Antibody Fv design against a methionine--tRNA ligase

The target is methionine--tRNA ligase from Candidatus Roizmanbacteria, possibly a single domain of it.

Target sequence: MDKNTIGFKDFEKLDLRIGEVKDATPVEGSRKLMMLTVDFGTYREPATILAGILEIYNKEDVVGKKFIFVANLEPKEMAGALSNGMMLAADVENEPFLLEVPQKLANGSQVC

Starting heavy and light chains, each numbered sequentially: VH: QVQLQESGPGLVAPSQSLSITCTVSGFSLTSYTMNWVRQPPGKGLEWLGMIARKGYTLYNSALKSRLSISKDNSKSQVFLKMNSLHTDDTARYYCARFKRDSFDYWGQGTTVTVSS VL: DIVLTQSPASLSASVGETVTITCRASGNIDKDLAWYQQKQGKSPQLLVYYASKLADGVPSRFSGSGSGTQYSLKINSLQPDDFGSYYCQHSIGLLTFGGGTKLEIK

All structures here are computed, and every binding effect is a prediction drawn from them rather than a measurement.

Trial 1 evaluates heavy Arg53Lys, in CDR-H2, and the predicted effect on binding is strongly unfavorable. Heavy Arg53 makes a backbone-to-backbone hydrogen bond with target Glu55, rests against target Ile56 and forms a salt bridge with target Glu95. With lysine, the binder cannot be placed reliably. Positive charge alone is apparently not enough, and arginine's reach or broad, flat end may matter. The starting design remains the incumbent.

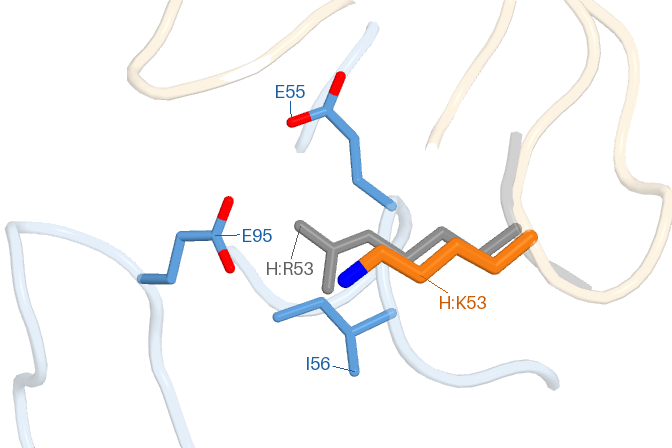
Heavy Arg53Lys beside target Glu55, Ile56 and Glu95, with the old side chain gray, the new one orange and target residues blue. In every panel, a dashed line is a polar contact in that particular model; some don't hold up in repeat predictions, and the text doesn't count them.

Under heavy Arg53Trp and light Leu94Met, in trial 2, the interface is predicted to become stronger. Tryptophan keeps the backbone bond and gives up the salt bridge, instead lying against target Glu55, Ile56 and Phe97. Light Met94, in CDR-L3, settles against target Gly29, which leucine only grazed, and heavy Lys54 adds packing against target Asp61. A broad ring plausibly suits the nonpolar Ile56 and Phe97 patch, though the credit cannot be divided. Both replacements enter the incumbent.

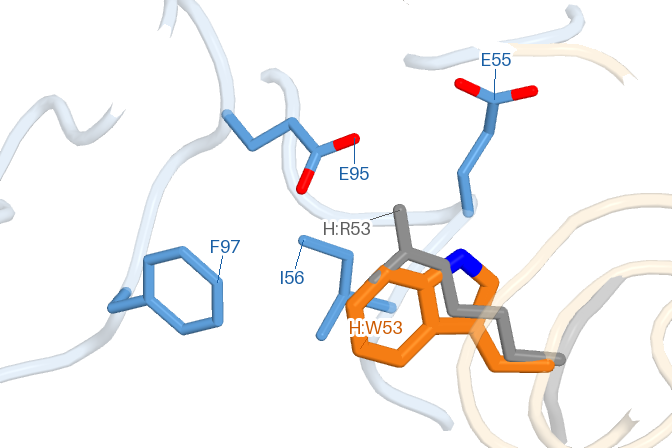
Heavy Arg53Trp with target Glu55, Ile56, Glu95 and Phe97.

Carrying heavy Leu58Phe and light Tyr50Phe, the binder of trial 3 is predicted to improve on the incumbent. In CDR-H2, heavy Phe58 covers target Ser30 as well as the Gly29 and Arg31 that leucine reached. In CDR-L2, light Phe50 still leans on target Asn94 but lacks tyrosine's hydrogen bond to it, and heavy Asp101 now bonds to that asparagine. Heavy Tyr56 also gains contact with target Arg31, and heavy Arg100 with target Glu93. Wider coverage and the exchange of bonding partners could each help. Both replacements are kept.

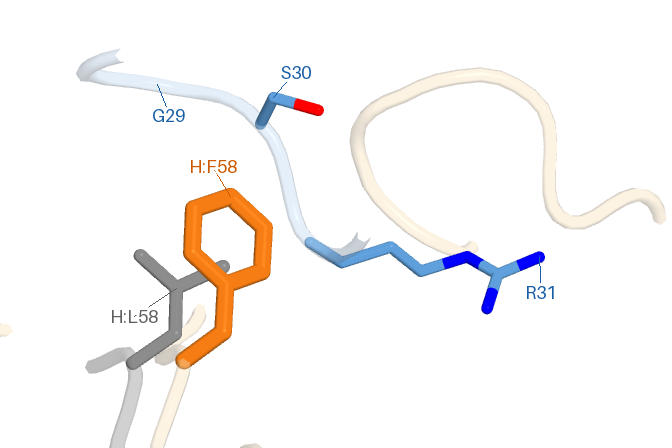
Heavy Leu58Phe with target Gly29, Ser30 and Arg31.

With heavy Tyr56His and heavy Phe98Trp, in trial 4, the modeled complex seems far more loosely bound. Heavy Tyr56, in CDR-H2, fits against target Pro26, Arg31 and Leu54 and hydrogen bonds to the backbone of target Ser30. Heavy Phe98, in CDR-H3, lies against target Arg31 and Glu55. The variant has no dependable binding position, so its contacts are unknown. Histidine may be too short or tryptophan too bulky, and neither is kept.

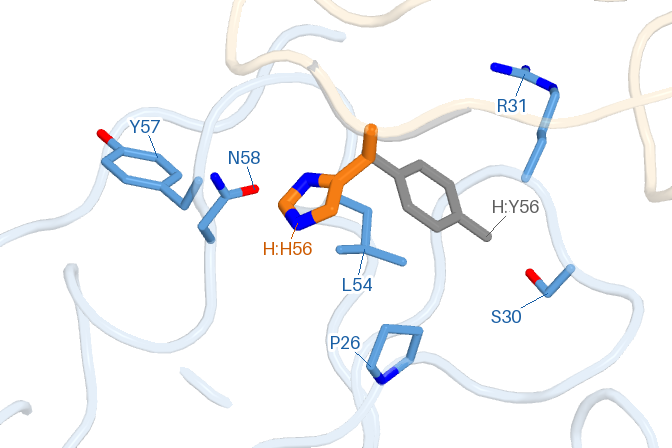
Heavy Tyr56His, laid onto the incumbent's pose, with target Pro26, Ser30, Arg31 and Leu54.

If heavy Trp53Tyr and heavy Phe98Asp are applied, as in trial 5, binding is expected to go down. Tyrosine keeps the contacts with target Glu55 and Ile56 and hydrogen bonds to target Glu95, but no longer reaches target Phe97. Heavy Asp98 forms a salt bridge with target Arg31 while bringing negative charge close to Glu55. Heavy Asp101 also sits near Glu55 and loses its bond to target Asn94. Repulsion and lost nonpolar contact may outweigh the new polar bonds. The incumbent stays.

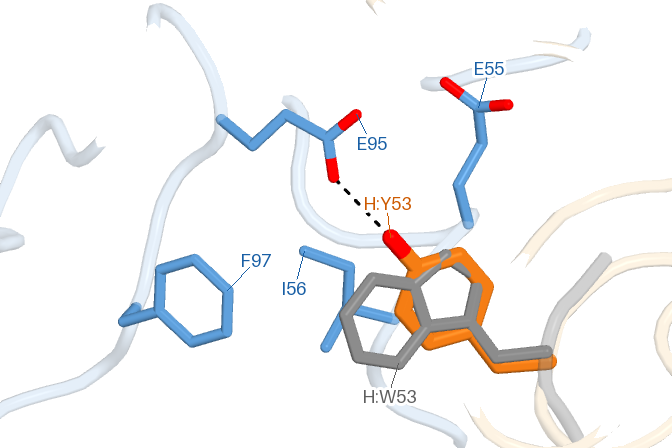
Heavy Trp53Tyr with target Glu55, Ile56, Glu95 and Phe97.

Trial 6 tests heavy Thr33Tyr with heavy Phe98Pro, giving a large predicted loss in affinity. Heavy Thr33, in CDR-H1, hydrogen bonds to target Glu55, which heavy Phe98 also touches, so two of that glutamate's neighbors change at once. No trustworthy arrangement of the complex emerges. Tyrosine could crowd the site, while proline removes an aromatic surface and constrains the CDR-H3 backbone. Both are dropped.

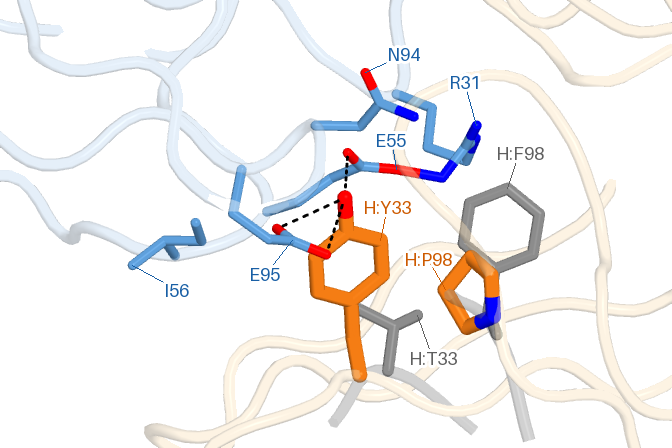
Heavy Thr33Tyr and heavy Phe98Pro with target Arg31, Glu55, Ile56, Asn94 and Glu95.

Trial 7 evaluates light Phe50Pro, and the computed call is strongly unfavorable. The phenylalanine ring rests on target Asn94, whereas proline makes no consistent contact with the target. Heavy Asp101 again lies near the like-charged target Glu55. Losing the ring probably matters, and proline may also distort CDR-L2. Light Phe50 is retained.

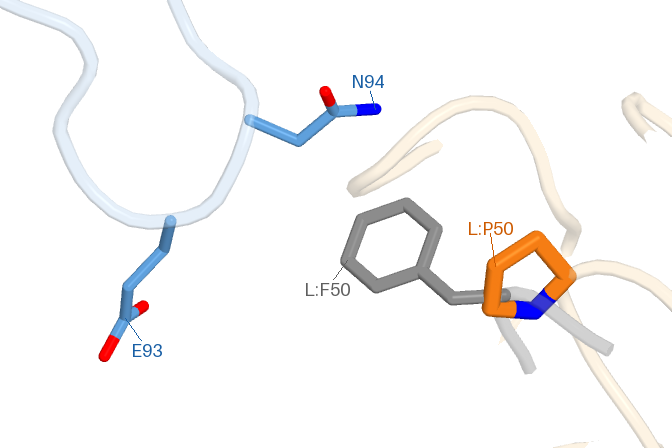
Light Phe50Pro with target Glu93 and Asn94.

Under heavy Arg100Phe and light Ser91Gly, in trial 8, the interface is predicted to become much weaker. Heavy Arg100, in CDR-H3, lies along target Glu93 and forms a salt bridge with it. Light Ser91, in CDR-L3, hydrogen bonds to target Arg31 through both backbone and side chain. The model leaves the variant's placement uncertain. Phenylalanine cannot pair with a charge and glycine has no hydroxyl, so either change could be responsible. Neither is kept.

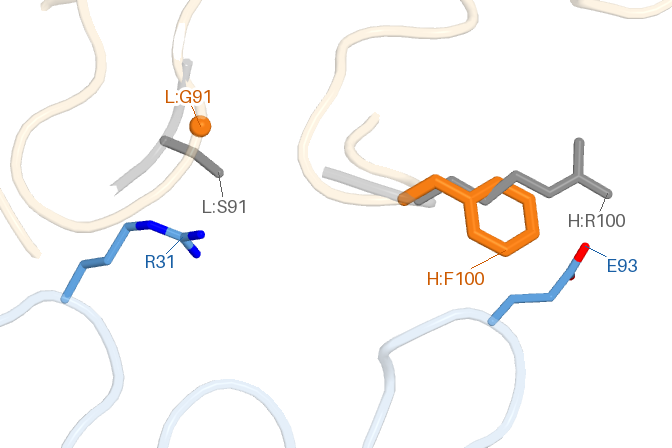
Heavy Arg100Phe and light Ser91Gly, laid onto the incumbent's pose, with target Arg31 and Glu93.

Carrying heavy Thr33Tyr and heavy Tyr56Leu, the binder of trial 9 is predicted to be severely impaired relative to the incumbent. Leucine cannot reproduce tyrosine's hydrogen bond to the target Ser30 backbone, and a large ring again replaces the threonine beside target Glu55. As in trial 6, the binder finds no reliable position. That recurrence casts suspicion on heavy Tyr33 without isolating it. The incumbent is unchanged.

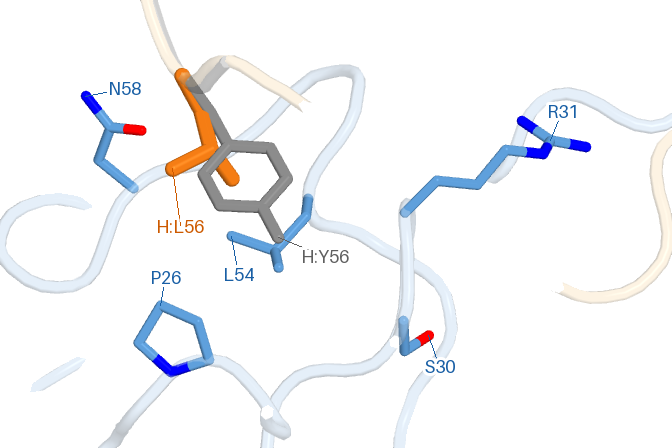
Heavy Tyr56Leu, laid onto the incumbent's pose, with target Pro26, Ser30, Arg31 and Leu54.

With heavy Tyr56His alone, in trial 10, the modeled complex seems far more loosely bound. Its geometry is again unresolved, so this replacement is sufficient for an outcome like that of trial 4, and heavy Phe98Trp remains unjudged. Histidine is aromatic and can hydrogen bond, but probably cannot both cover target Pro26 and Leu54 and reach the target Ser30 backbone. Tyrosine stays.

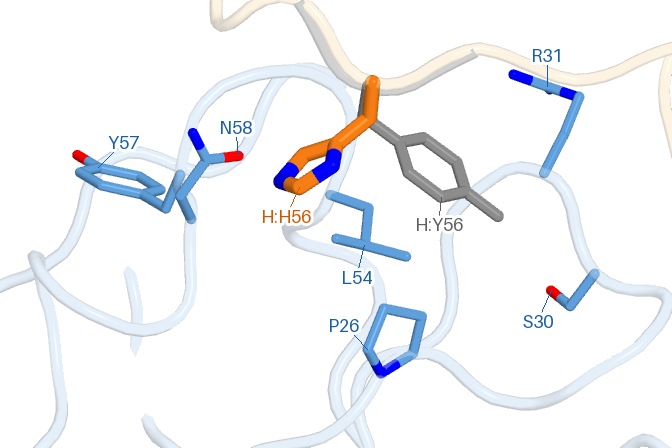
Heavy Tyr56His, laid onto the incumbent's pose, with target Pro26, Ser30, Arg31 and Leu54.

If heavy Arg100Glu and light Ser91Tyr are applied, as in trial 11, binding is expected to go down sharply. The first puts an acid where arginine paired with target Glu93. The second puts a bulky ring where a small serine bonded to target Arg31. With no credible pose to inspect, repulsion and crowding are only plausible explanations. Both replacements are discarded.

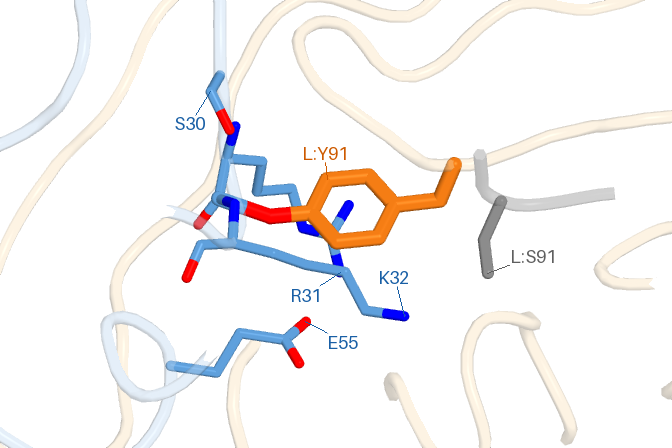
Light Ser91Tyr with target Ser30, Arg31, Lys32 and Glu55.

Trial 12 tests heavy Arg100Trp with light Gly93Arg, giving a large predicted loss in affinity. Tryptophan forfeits the salt bridge and only brushes target Glu93 and Glu95. Light Arg93, in CDR-L3, makes marginal contact with target Arg31, as glycine did. The binder shifts on the target, and heavy Asp101 loses its bond to target Asn94. Every replacement of heavy Arg100 so far points to the value of its charge, although each came with a second change. The incumbent stands.

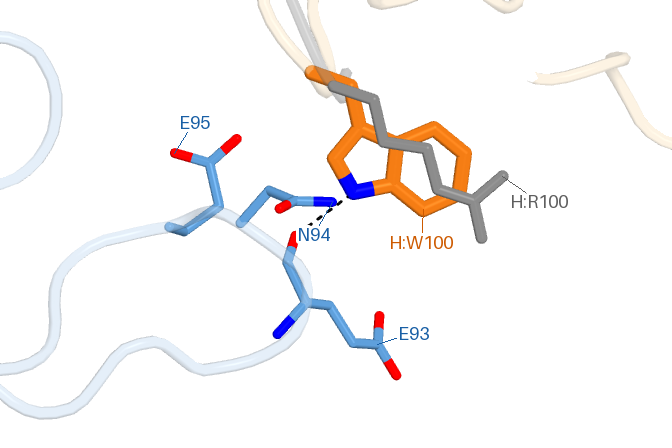
Heavy Arg100Trp with target Glu93, Asn94 and Glu95.

Trial 13 evaluates heavy Thr33Val, and the predicted effect on binding is favorable. Valine is about the size of threonine and trades the hydrogen bond to target Glu55 for close nonpolar contact with it. Heavy Trp47, in the framework, now meets target Arg31, heavy Lys54 meets target Tyr57, and heavy Lys99 meets target Glu95. Heavy Phe98 loses touch with both Arg31 and Glu55. A compact shape seems to matter more here than the hydroxyl, and the gain may come partly from the surrounding rearrangement. Heavy Val33 joins the incumbent.

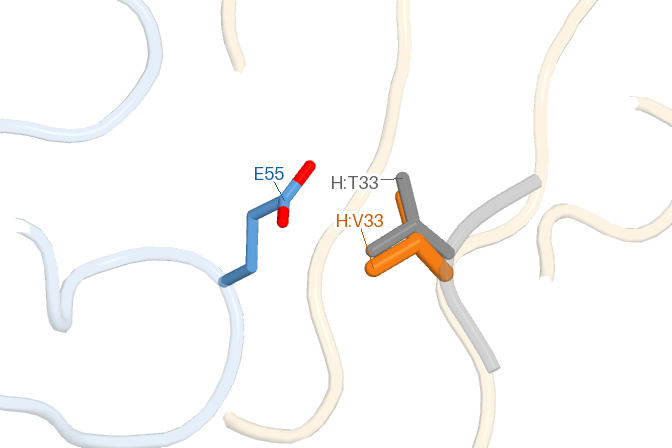
Heavy Thr33Val with target Glu55.

Under light Phe50Ala, in trial 14, the interface is predicted to become weaker. The incumbent's ring spans target Glu93 and Asn94, and alanine holds neither. Heavy Lys99 gains a salt bridge to Glu93 but loses its packing on target Glu95, heavy Lys54 leaves target Tyr57, and heavy Asp101 sits close to target Glu55. Together with the proline result, this suggests that the target loop needs a sizeable side chain against it. Phenylalanine is kept.

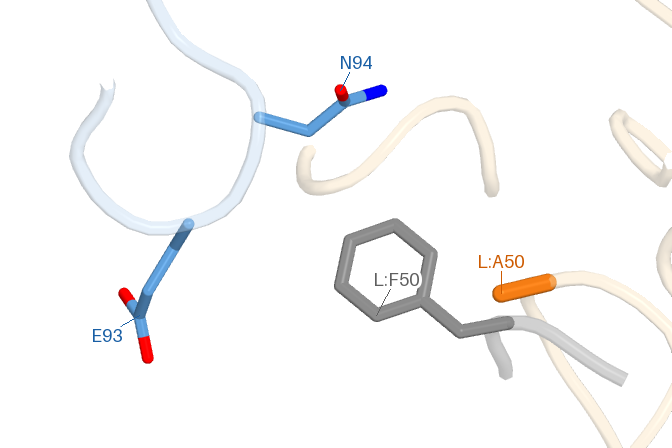
Light Phe50Ala with target Glu93 and Asn94.

Carrying heavy Trp53Tyr and light Phe50Tyr, the binder of trial 15 is predicted to be greatly impaired relative to the incumbent. Heavy Tyr53 again exchanges contact with target Phe97 for a hydrogen bond to target Glu95. Light Tyr50 bonds to target Asn94 but no longer covers target Glu93. Heavy Asp101 loses its own bond to Asn94, reversing the exchange in trial 3, and heavy Lys54 loses target Tyr57. The added hydroxyls apparently do not repay these losses, and neither tyrosine is adopted.

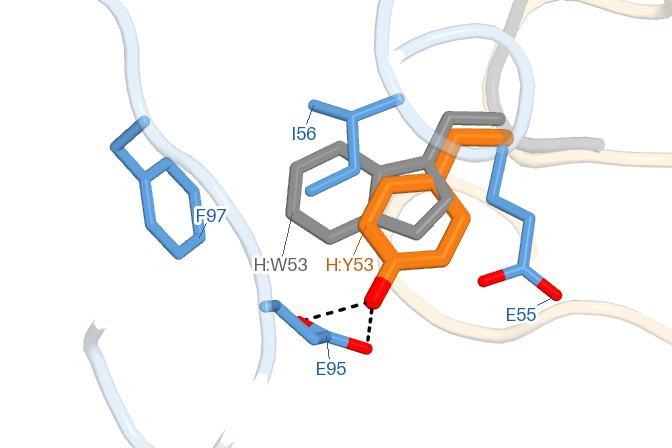
Heavy Trp53Tyr with target Glu55, Ile56, Glu95 and Phe97.

With heavy Tyr56Leu and light Gly93Asp, in trial 16, the modeled complex seems much more loosely bound. Leucine touches target Leu54 and Asn58 but gives up target Pro26, Arg31 and the Ser30 backbone bond. Light Asp93 only skims Arg31, forming no salt bridge and losing the backbone hydrogen bond that glycine makes in the incumbent. Heavy Trp47 leaves Arg31, heavy Phe58 trades target Gly29 for Leu54, and heavy Asp101 lies near target Glu55. The hold on the target's Arg31 loop appears to loosen from several sides, and the pair is dropped.

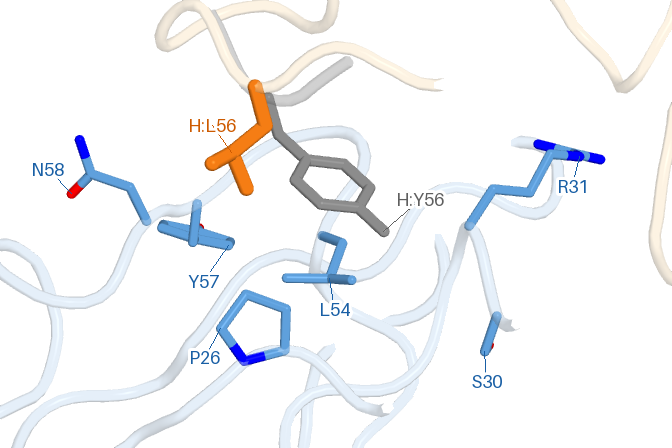
Heavy Tyr56Leu with target Pro26, Ser30, Arg31, Leu54 and Asn58.

The best design is the incumbent from trial 13, carrying heavy Thr33Val, Arg53Trp and Leu58Phe with light Tyr50Phe and Leu94Met. It is predicted to bind far better than the start, and its interface is modeled with confidence.

Final sequences: VH: QVQLQESGPGLVAPSQSLSITCTVSGFSLTSYVMNWVRQPPGKGLEWLGMIAWKGYTFYNSALKSRLSISKDNSKSQVFLKMNSLHTDDTARYYCARFKRDSFDYWGQGTTVTVSS VL: DIVLTQSPASLSASVGETVTITCRASGNIDKDLAWYQQKQGKSPQLLVYFASKLADGVPSRFSGSGSGTQYSLKINSLQPDDFGSYYCQHSIGMLTFGGGTKLEIK

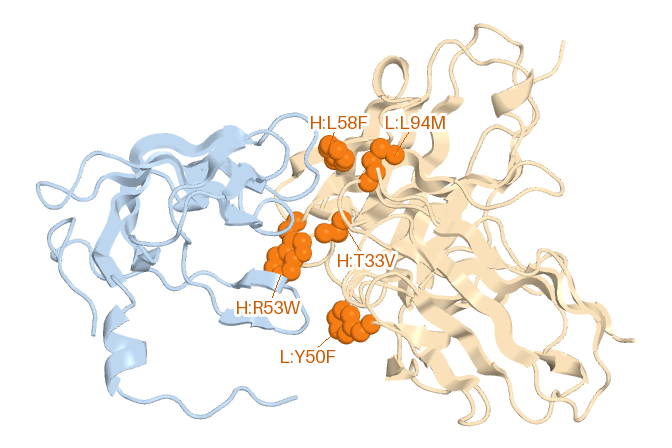
The final complex, with the target pale blue, the binder pale orange and side chains that differ from the start as orange spheres.

The predictions favor a binder that encloses target Arg31, using heavy Trp47, Met50, Tyr56 and Phe58 for packing and the small light Ser91 and Gly93 for hydrogen bonds. Heavy position 56 appears to need tyrosine's combination of ring and hydroxyl. Around target Glu55 and Ile56, they favor compact heavy Val33 and Ala52, with heavy Trp53 bonding through its backbone and extending to target Phe97. Light position 50 does best with phenylalanine, which covers target Glu93 and Asn94 and leaves the asparagine available to heavy Asp101.

The favored charges pair heavy Lys54, Lys99, Arg100 and Asp101 with target Asp61, Glu95, Glu93 and Lys32, respectively. The predictions argue against lysine at heavy 53, histidine at heavy 56 and small side chains at light 50. Less directly, since the evidence comes from paired replacements, they discourage bulk at heavy 33, extra acid near target Glu55, removal of heavy Arg100, and trading nonpolar coverage for a new hydrogen bond.